# Side-chain replacements in a minibinder against an iron-sulfur cluster assembly protein

The target is the iron-sulfur cluster assembly accessory protein from Cytophagales.

Target sequence: MFDNLRPVSLSDRAAEEVRKIMETKNIPADYGLRVGIKGGGCGGVALLIGFDKQKDTDLAYTVAGIPVYVDKKHTMYIIGKEVDFYDGEDARGFTFVDLPAEASAQEGLPAEAEPKDVPSTTSQA

Starting binder sequence: GPELEELVEWLIDVGYLYGMSAEAQREVRRIARSGDPDRREQIKRLIFKEAPPDMRSYRRFIDRVLQ

The two are predicted to dock like this:
């Protein structure tokens, strides 16, 4: 019933890259993908990604066979994001993007501008 | 109804209401159990009162699940 309410998803491209990294870097089997935030102190937060063990305060679920961990205190800041992977001429790496515009057709409540402290990508989260 | 009560418990358990005080969370639970026809709107208003400003994705998510 509430499957579509998980905080973050992975694009197919990002999931492929995560699995490759876990294999090639010998990431321990009890590690998963941590999606988190880093507070900037200017009222914005930056989204972070890395590999980590599950903690007692995590929400834990599986995406494309990958364990995903999100600290429950961060879920409200991460909801509606997708982890994608950018492979362009000048840069290569994971990015965060907003879910498709179809889900945003109900835009009547925004406080206006998107959060500004997105780590480096096209998402304006 | 019981569907709204279940949704509220899930929101709390997953951490989506993390910033709300225990008192505010109890009030959300009380409203969910009420027979009030506008209880979804009441809950949404209370959540948005407690939420950090300028959280567009979060607000869109809450609006969607409580419609």
């Amino acid at each position: 019933m509430f499957d579509n309410l998980r905080p973050v998803s992975l694009s197919d491209r990002a999931a492929e890259e995560v699995r490759k990294i876990m294999e090639t870097k010998n990431i321990p089997a009890d590690y998963g993908l941590r999606v988190g935030i880093k507070g900037g102190g200017c009222g914005g937060v930056a989204l972070l990604i890395g590999f980590d063990k599950q903690k007692d305060t995590d929400l834990a679920y599986t995406v494309a066979g990958i364990p995903v961990y999100v600290d429950k205190k961060h879920t409200m800041y991460i909801i509606g994001k997708e982890v994608d992977f950018y492979d362009g001429e000048d840069a290569r790496g994971f990015t965060f993007v907003d879910l498709p515009a179809e889900a945003s057709a109900q835009e009547g409540l925004p406080a206006e501008a998107e959060p500004k402290d997105v780590p480096s990508t096209t998402s304006q989260a | 109804g019981p569907e709204l009560e279940e949704l509220v418990e899930w929101l709390i358990d997953v951490g989506y209401l993390y910033g709300m005080s225990a008192e505010a969370q109890r009030e959300v639970r009380r409203i969910a159990r009420s027979g009030d026809p506008d209880r979804r709107e009441q809950i949404k208003r209370l959540i948005f009162k407690e939420a950090p400003p300028d959280m567009r994705s979060y607000r869109r998510f809450i609006d969607r699940v409580l419609q």

All structures and effects on binding described here are a prediction model's estimates, presumably reasonable but not measured.

Candidate 1. W10V/Y16A shrinks two aromatic residues of the binder. W10, in helix 1, rests against target F2 and L5, while loop residue Y16 hydrogen-bonds to the target's L5 backbone and touches P7, T75, M76 and I79. Predicted binding is about the same, and the starting design is kept. V10 still reaches F2 and L5, A16 only grazes the target, and the binder shifts position, which may compensate for the missing rings.

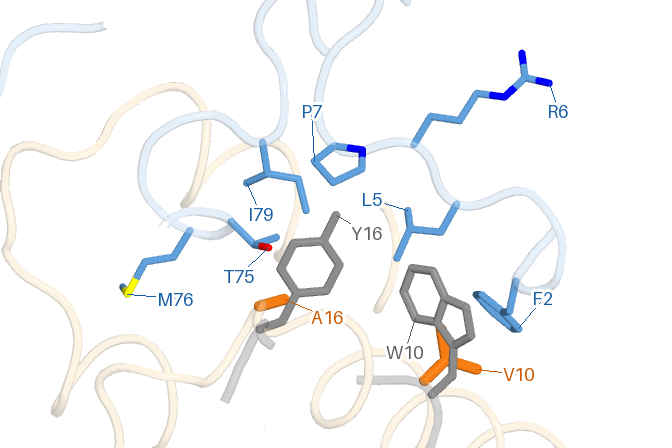
W10V/Y16A near target F2, L5, P7, T75, M76 and I79, with old side chains in gray, new ones in orange and target residues in blue. Dashes in these pictures mark polar contacts in a single prediction; the text follows the consensus of the predictions, so the two can differ.

Candidate 2. Y58G removes a helix 4 side chain that lies against target M76 and I79. Predicted affinity is far lower, and the binder can no longer be placed reliably on the target. Glycine probably costs both the cover over these hydrophobic residues and some stability in the helix.

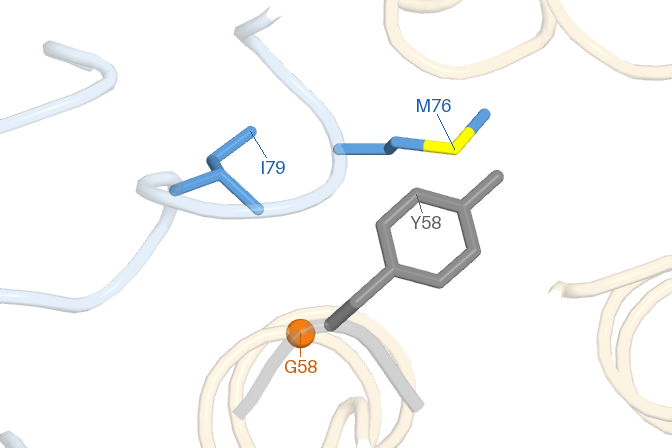
Y58G beside target M76 and I79.

Candidate 3. G15N/D54Y alters two binder loop positions. The G15 backbone hydrogen-bonds to target T75, whereas D54 has no consistent partner. The pair is predicted to bind far worse, with no dependable binding geometry. The loop may need glycine's small size or flexibility to reach T75, but the new tyrosine could also be responsible.

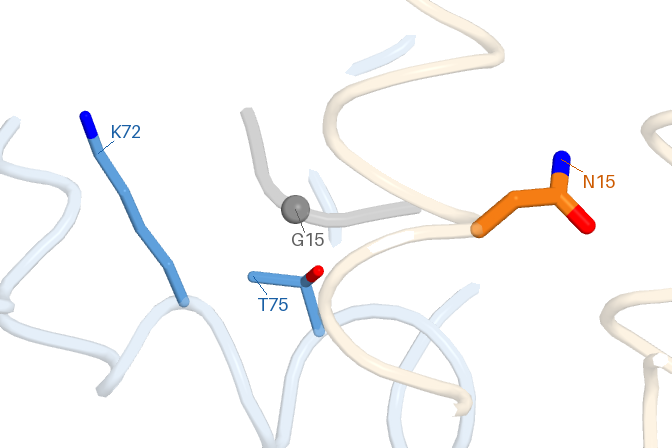
G15N near target K72 and T75, with the candidate overlaid on the earlier design's pose.

Candidate 4. V14G/Y18K replaces V14 of helix 1, which touches target L59 and makes a backbone hydrogen bond to T75, and loop residue Y18, which leans on target K73. Predicted binding is weaker, and the new contacts are uncertain. Glycine gives up a hydrophobic side chain and lysine brings positive charge toward K73, so either could contribute.

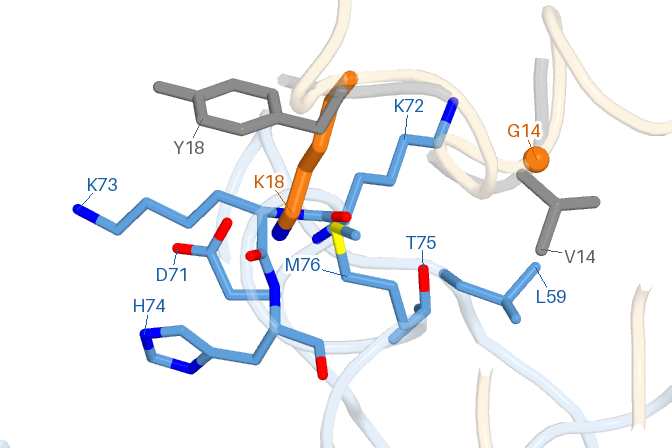
V14G/Y18K superimposed on the earlier pose, near target L59, K72, K73 and T75.

Candidate 5. V28I/Q67N changes a helix 2 residue and the binder's last residue, neither in regular contact with the target. This candidate has lower predicted affinity than the starting design and no well-defined placement. The contacts do not explain the loss.

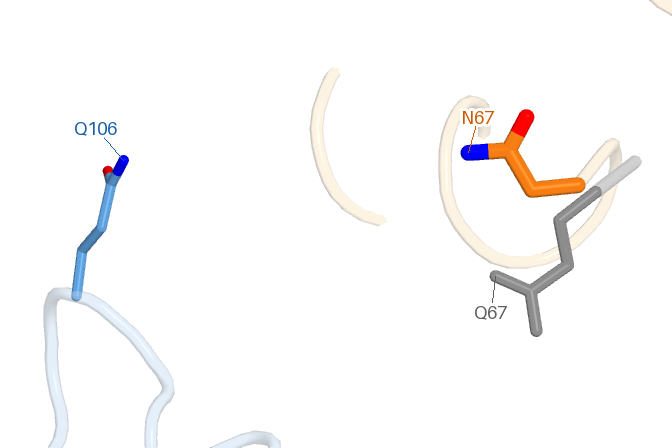
Q67N with target Q106.

Candidate 6. Q67H puts histidine at that same terminal position, where glutamine has no stable partner. Predicted binding is essentially unchanged, so the starting design remains the best design so far. Histidine finds no lasting contact either, suggesting that this position contributes little to the interface.

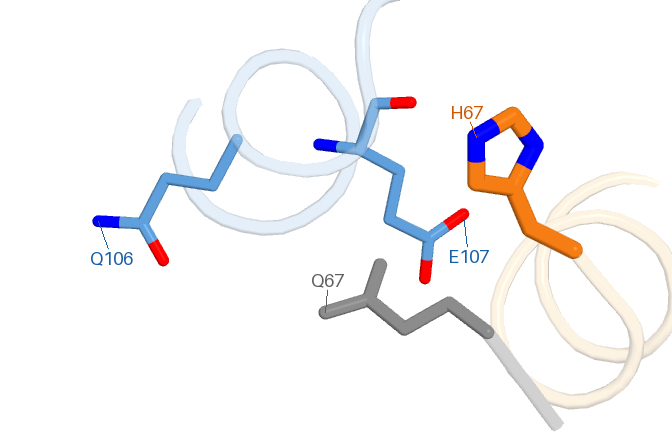
Q67H with target Q106 and E107.

Candidate 7. D54I/V65T combines a replacement at the unengaged loop residue D54 with one at V65, which meets target L5 from helix 4. Predicted binding is much weaker, and no convincing complex emerges. Threonine resembles valine in shape but would bring a hydroxyl to a hydrophobic contact. That is a plausible cost, though it cannot be separated from the effect of isoleucine in the loop.

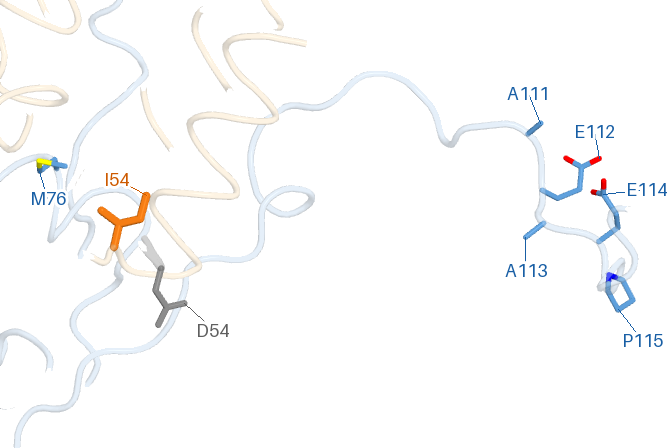
D54I with target M76 and the stretch from A111 to P115.

Candidate 8. Y16F removes the hydroxyl from the binder tyrosine that hydrogen-bonds to the target's L5 backbone and contacts P7, T75, M76 and I79. Predicted affinity stays about level, and the replacement is not kept. In a shifted complex, F16 touches L5, T75, M76 and I79, binder V14 gains target L5, and binder R60 gains target A101. As in candidate 1, the hydrogen bond appears dispensable, perhaps because the binder can settle differently.

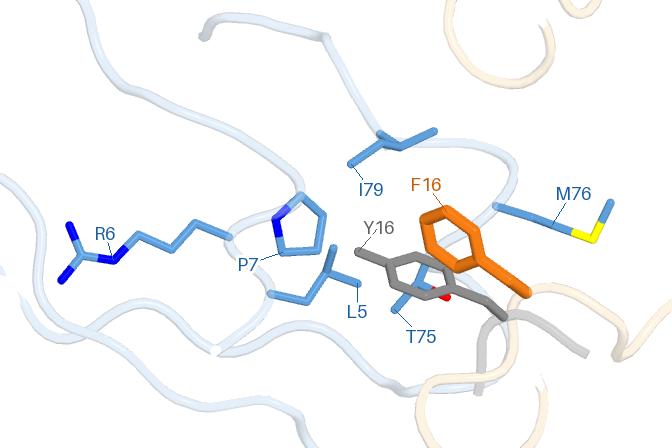
Y16F among target L5, R6, P7, T75, M76 and I79.

Candidate 9. D54N turns the loop aspartate, which has no persistent target contact, into its neutral amide. Predicted binding is far stronger, and this becomes the best design so far, so later candidates carry N54. The asparagine has no persistent contact either, leaving the gain without a direct explanation. Losing the charge might ease repulsion from the target's acidic tail, or asparagine might suit the loop's shape. Tyrosine and isoleucine also removed the charge in candidates 3 and 7, but their accompanying replacements cloud the comparison.

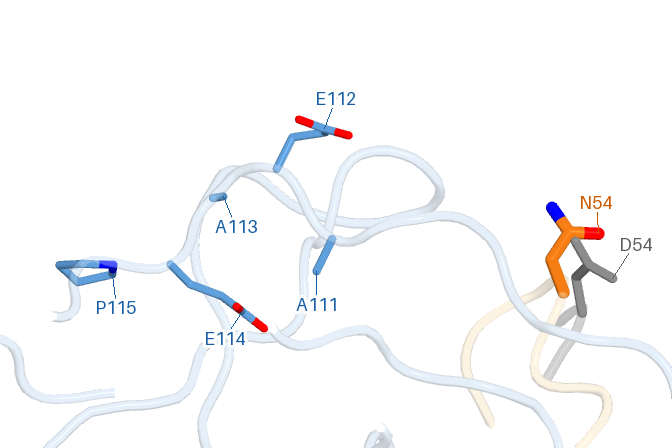
D54N with target A111, E112, A113, E114 and P115.

Candidate 10. Y58N puts a short polar side chain in place of the helix 4 ring that covers target M76 and I79. Against the best design so far, it is predicted to bind far worse, and its position on the target is unresolved. Glycine and asparagine give the same result here, which points to a need for a large hydrophobic surface.

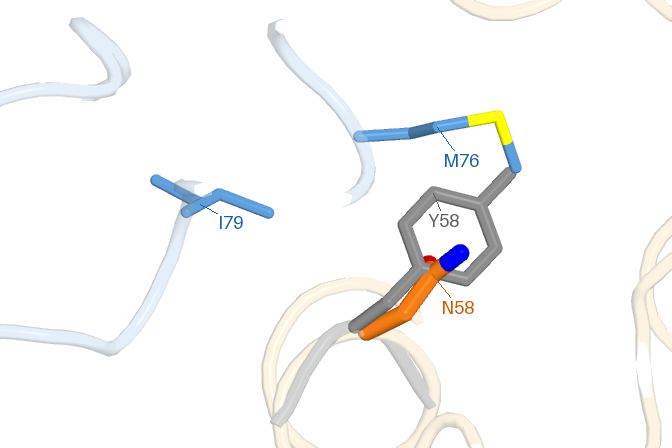
Y58N beside target M76 and I79, overlaid on the earlier pose.

Candidate 11. S57D introduces an acid in helix 4, where serine sits against target G80. Predicted affinity is lower. D57 loses that contact and only brushes target I79. A carboxylate is costly to strip of water, so it may fit this close approach less well than a small neutral serine.

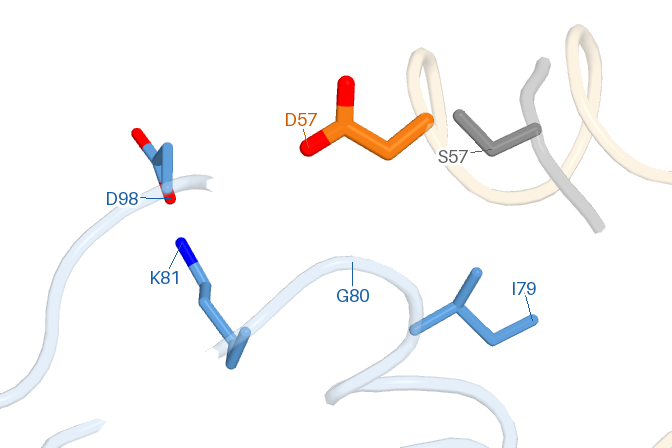
S57D near target I79, G80, K81 and D98.

Candidate 12. F61V shortens the helix 4 residue that spans target L5 and I79. The result is far weaker predicted binding, with no trustworthy arrangement of the two chains. Valine is still hydrophobic, so the likely problem is reach, perhaps compounded by its lower preference for helices.

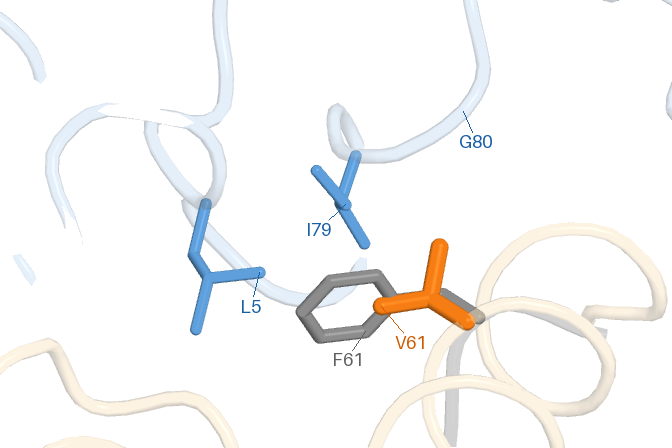
F61V placed on the earlier pose, beside target L5, I79 and G80.

Candidate 13. S57Q/R60E changes two helix 4 residues, S57 next to target G80 and R60 against target A101. The candidate is predicted to bind worse. Q57 hydrogen-bonds to the target's G80 backbone and K81 and touches D98, while E60 hardly reaches A101. Reversing the charge near acidic target residues such as E102 may outweigh the new bonds, though neither replacement is tested alone. Extra hydrogen bonds need not improve a design, since they replace bonds to water.

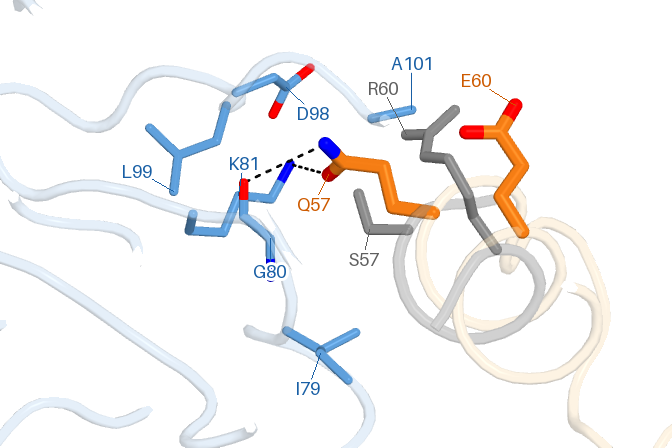
S57Q/R60E near target G80, K81, D98 and A101.

Candidate 14. L7A trims the helix 1 leucine that contacts target F2. Predicted affinity is much lower, and the binder has no clear docking position. Alanine suits helices well, so the loss more likely reflects missing hydrophobic bulk, either against F2 or within the binder's own fold.

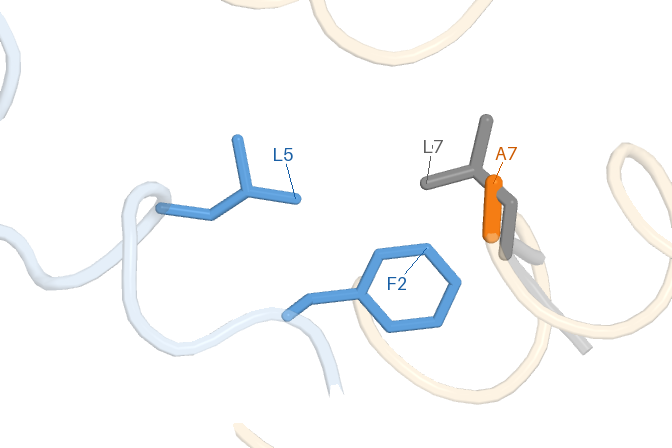
L7A near target F2 and L5, superimposed on the earlier pose.

Candidate 15. L7Y/S57F installs aromatic rings where binder L7 meets target F2 and binder S57 meets target G80. Predicted binding is far weaker, and no contacts can be assigned with confidence. Either ring could be too bulky for its site. Together with L7A, this is compatible with position 7 needing leucine's particular fit, but S57F might account for the whole loss.

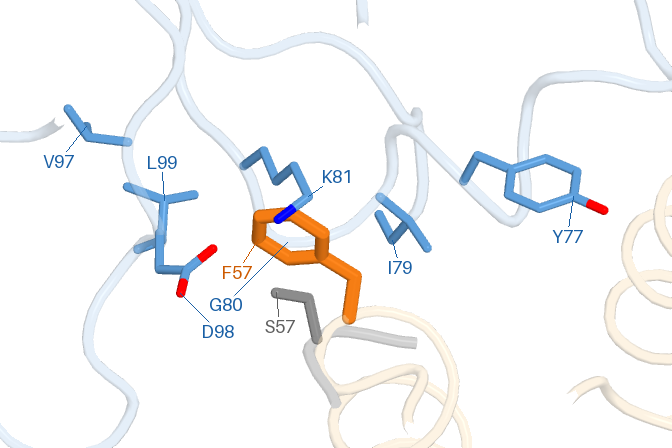
S57F overlaid on the earlier pose, near target Y77, I79, G80, K81 and D98.

Candidate 16. W10F/V14N changes helix 1, where W10 contacts target F2 and L5, and V14 touches target L59 and T75 and bonds to T75 through its backbone. The pair has lower predicted affinity. F10 retains both partners, but N14 keeps only the backbone bond. Binder D13 loses its salt bridge to target K72, and binder Y16 and P52 lose target M76, although P52 gains Y77. A polar residue in valine's hydrophobic spot is the likelier cause.

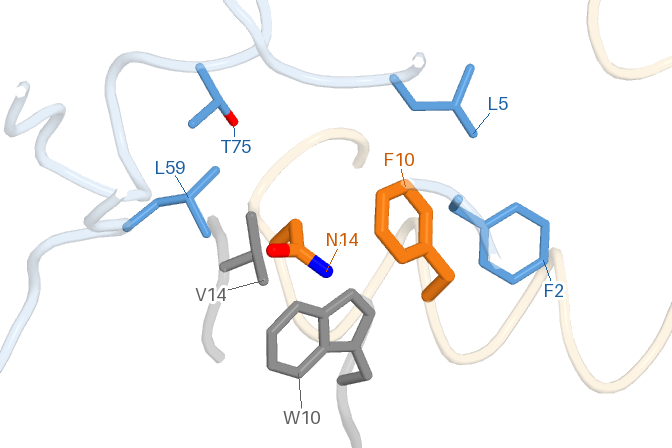
W10F/V14N with target F2, L5, L59 and T75.

Candidate 17. W10F/G19T again replaces the tryptophan against target F2 and L5, this time along with a binder loop glycine that only skims target M76. Predicted binding is stronger, and both replacements are kept. F10 contacts target R6 as well as F2 and L5, and T19 settles against M76 while binder Y16 loses that contact. Threonine may offer the methionine a surface that glycine lacks, but neither replacement can be credited alone. The result also suggests that V14N was the liability in candidate 16.

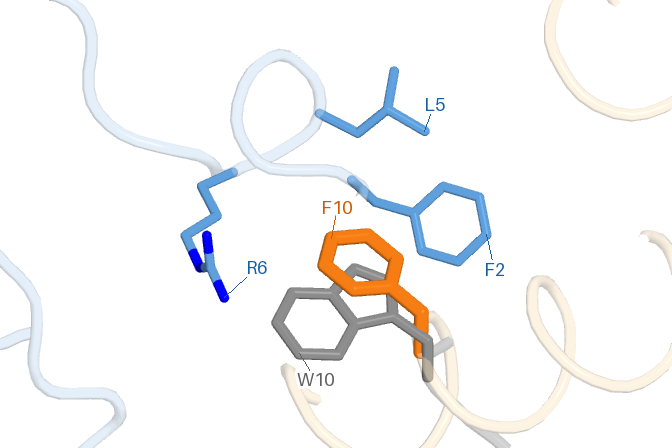
W10F beside target F2, L5 and R6.

The best design overall is candidate 17, which carries W10F/G19T/D54N and is predicted to bind far better than the start, with a confidently modelled interface.

Final binder sequence: GPELEELVEFLIDVGYLYTMSAEAQREVRRIARSGDPDRREQIKRLIFKEAPPNMRSYRRFIDRVLQ

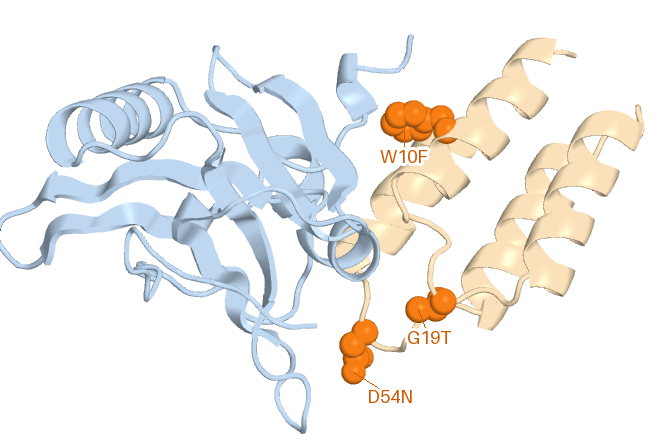
The whole final complex, with the target in pale blue, the binder in pale orange and side chains that differ from the start as orange spheres.

The predictions favor a binder that covers the target's hydrophobic F2, L5, M76 and I79 with side chains large enough to reach them. The clearest cases are binder L7 against F2, Y58 against M76 and I79, and F61 against L5 and I79, where single replacements with smaller residues greatly weaken predicted binding. Paired replacements suggest, less firmly, keeping valine at binder positions 14 and 65 and glycine at 15, with the backbone of 14 and 15 bonded to target T75. Binder positions 10 and 16 are more tolerant, and phenylalanine at 10 is favored in combination with threonine at 19.

Around this hydrophobic center, the predictions favor asparagine over aspartate at binder position 54, despite its lack of a regular contact, and a small neutral serine at 57. In the final model, binder D13, R56 and R60 form salt bridges with target K72, E107 and E102, respectively. The changes to avoid are shrinking the hydrophobic anchors, making their contacts polar, and adding negative charge around binder positions 54 to 60.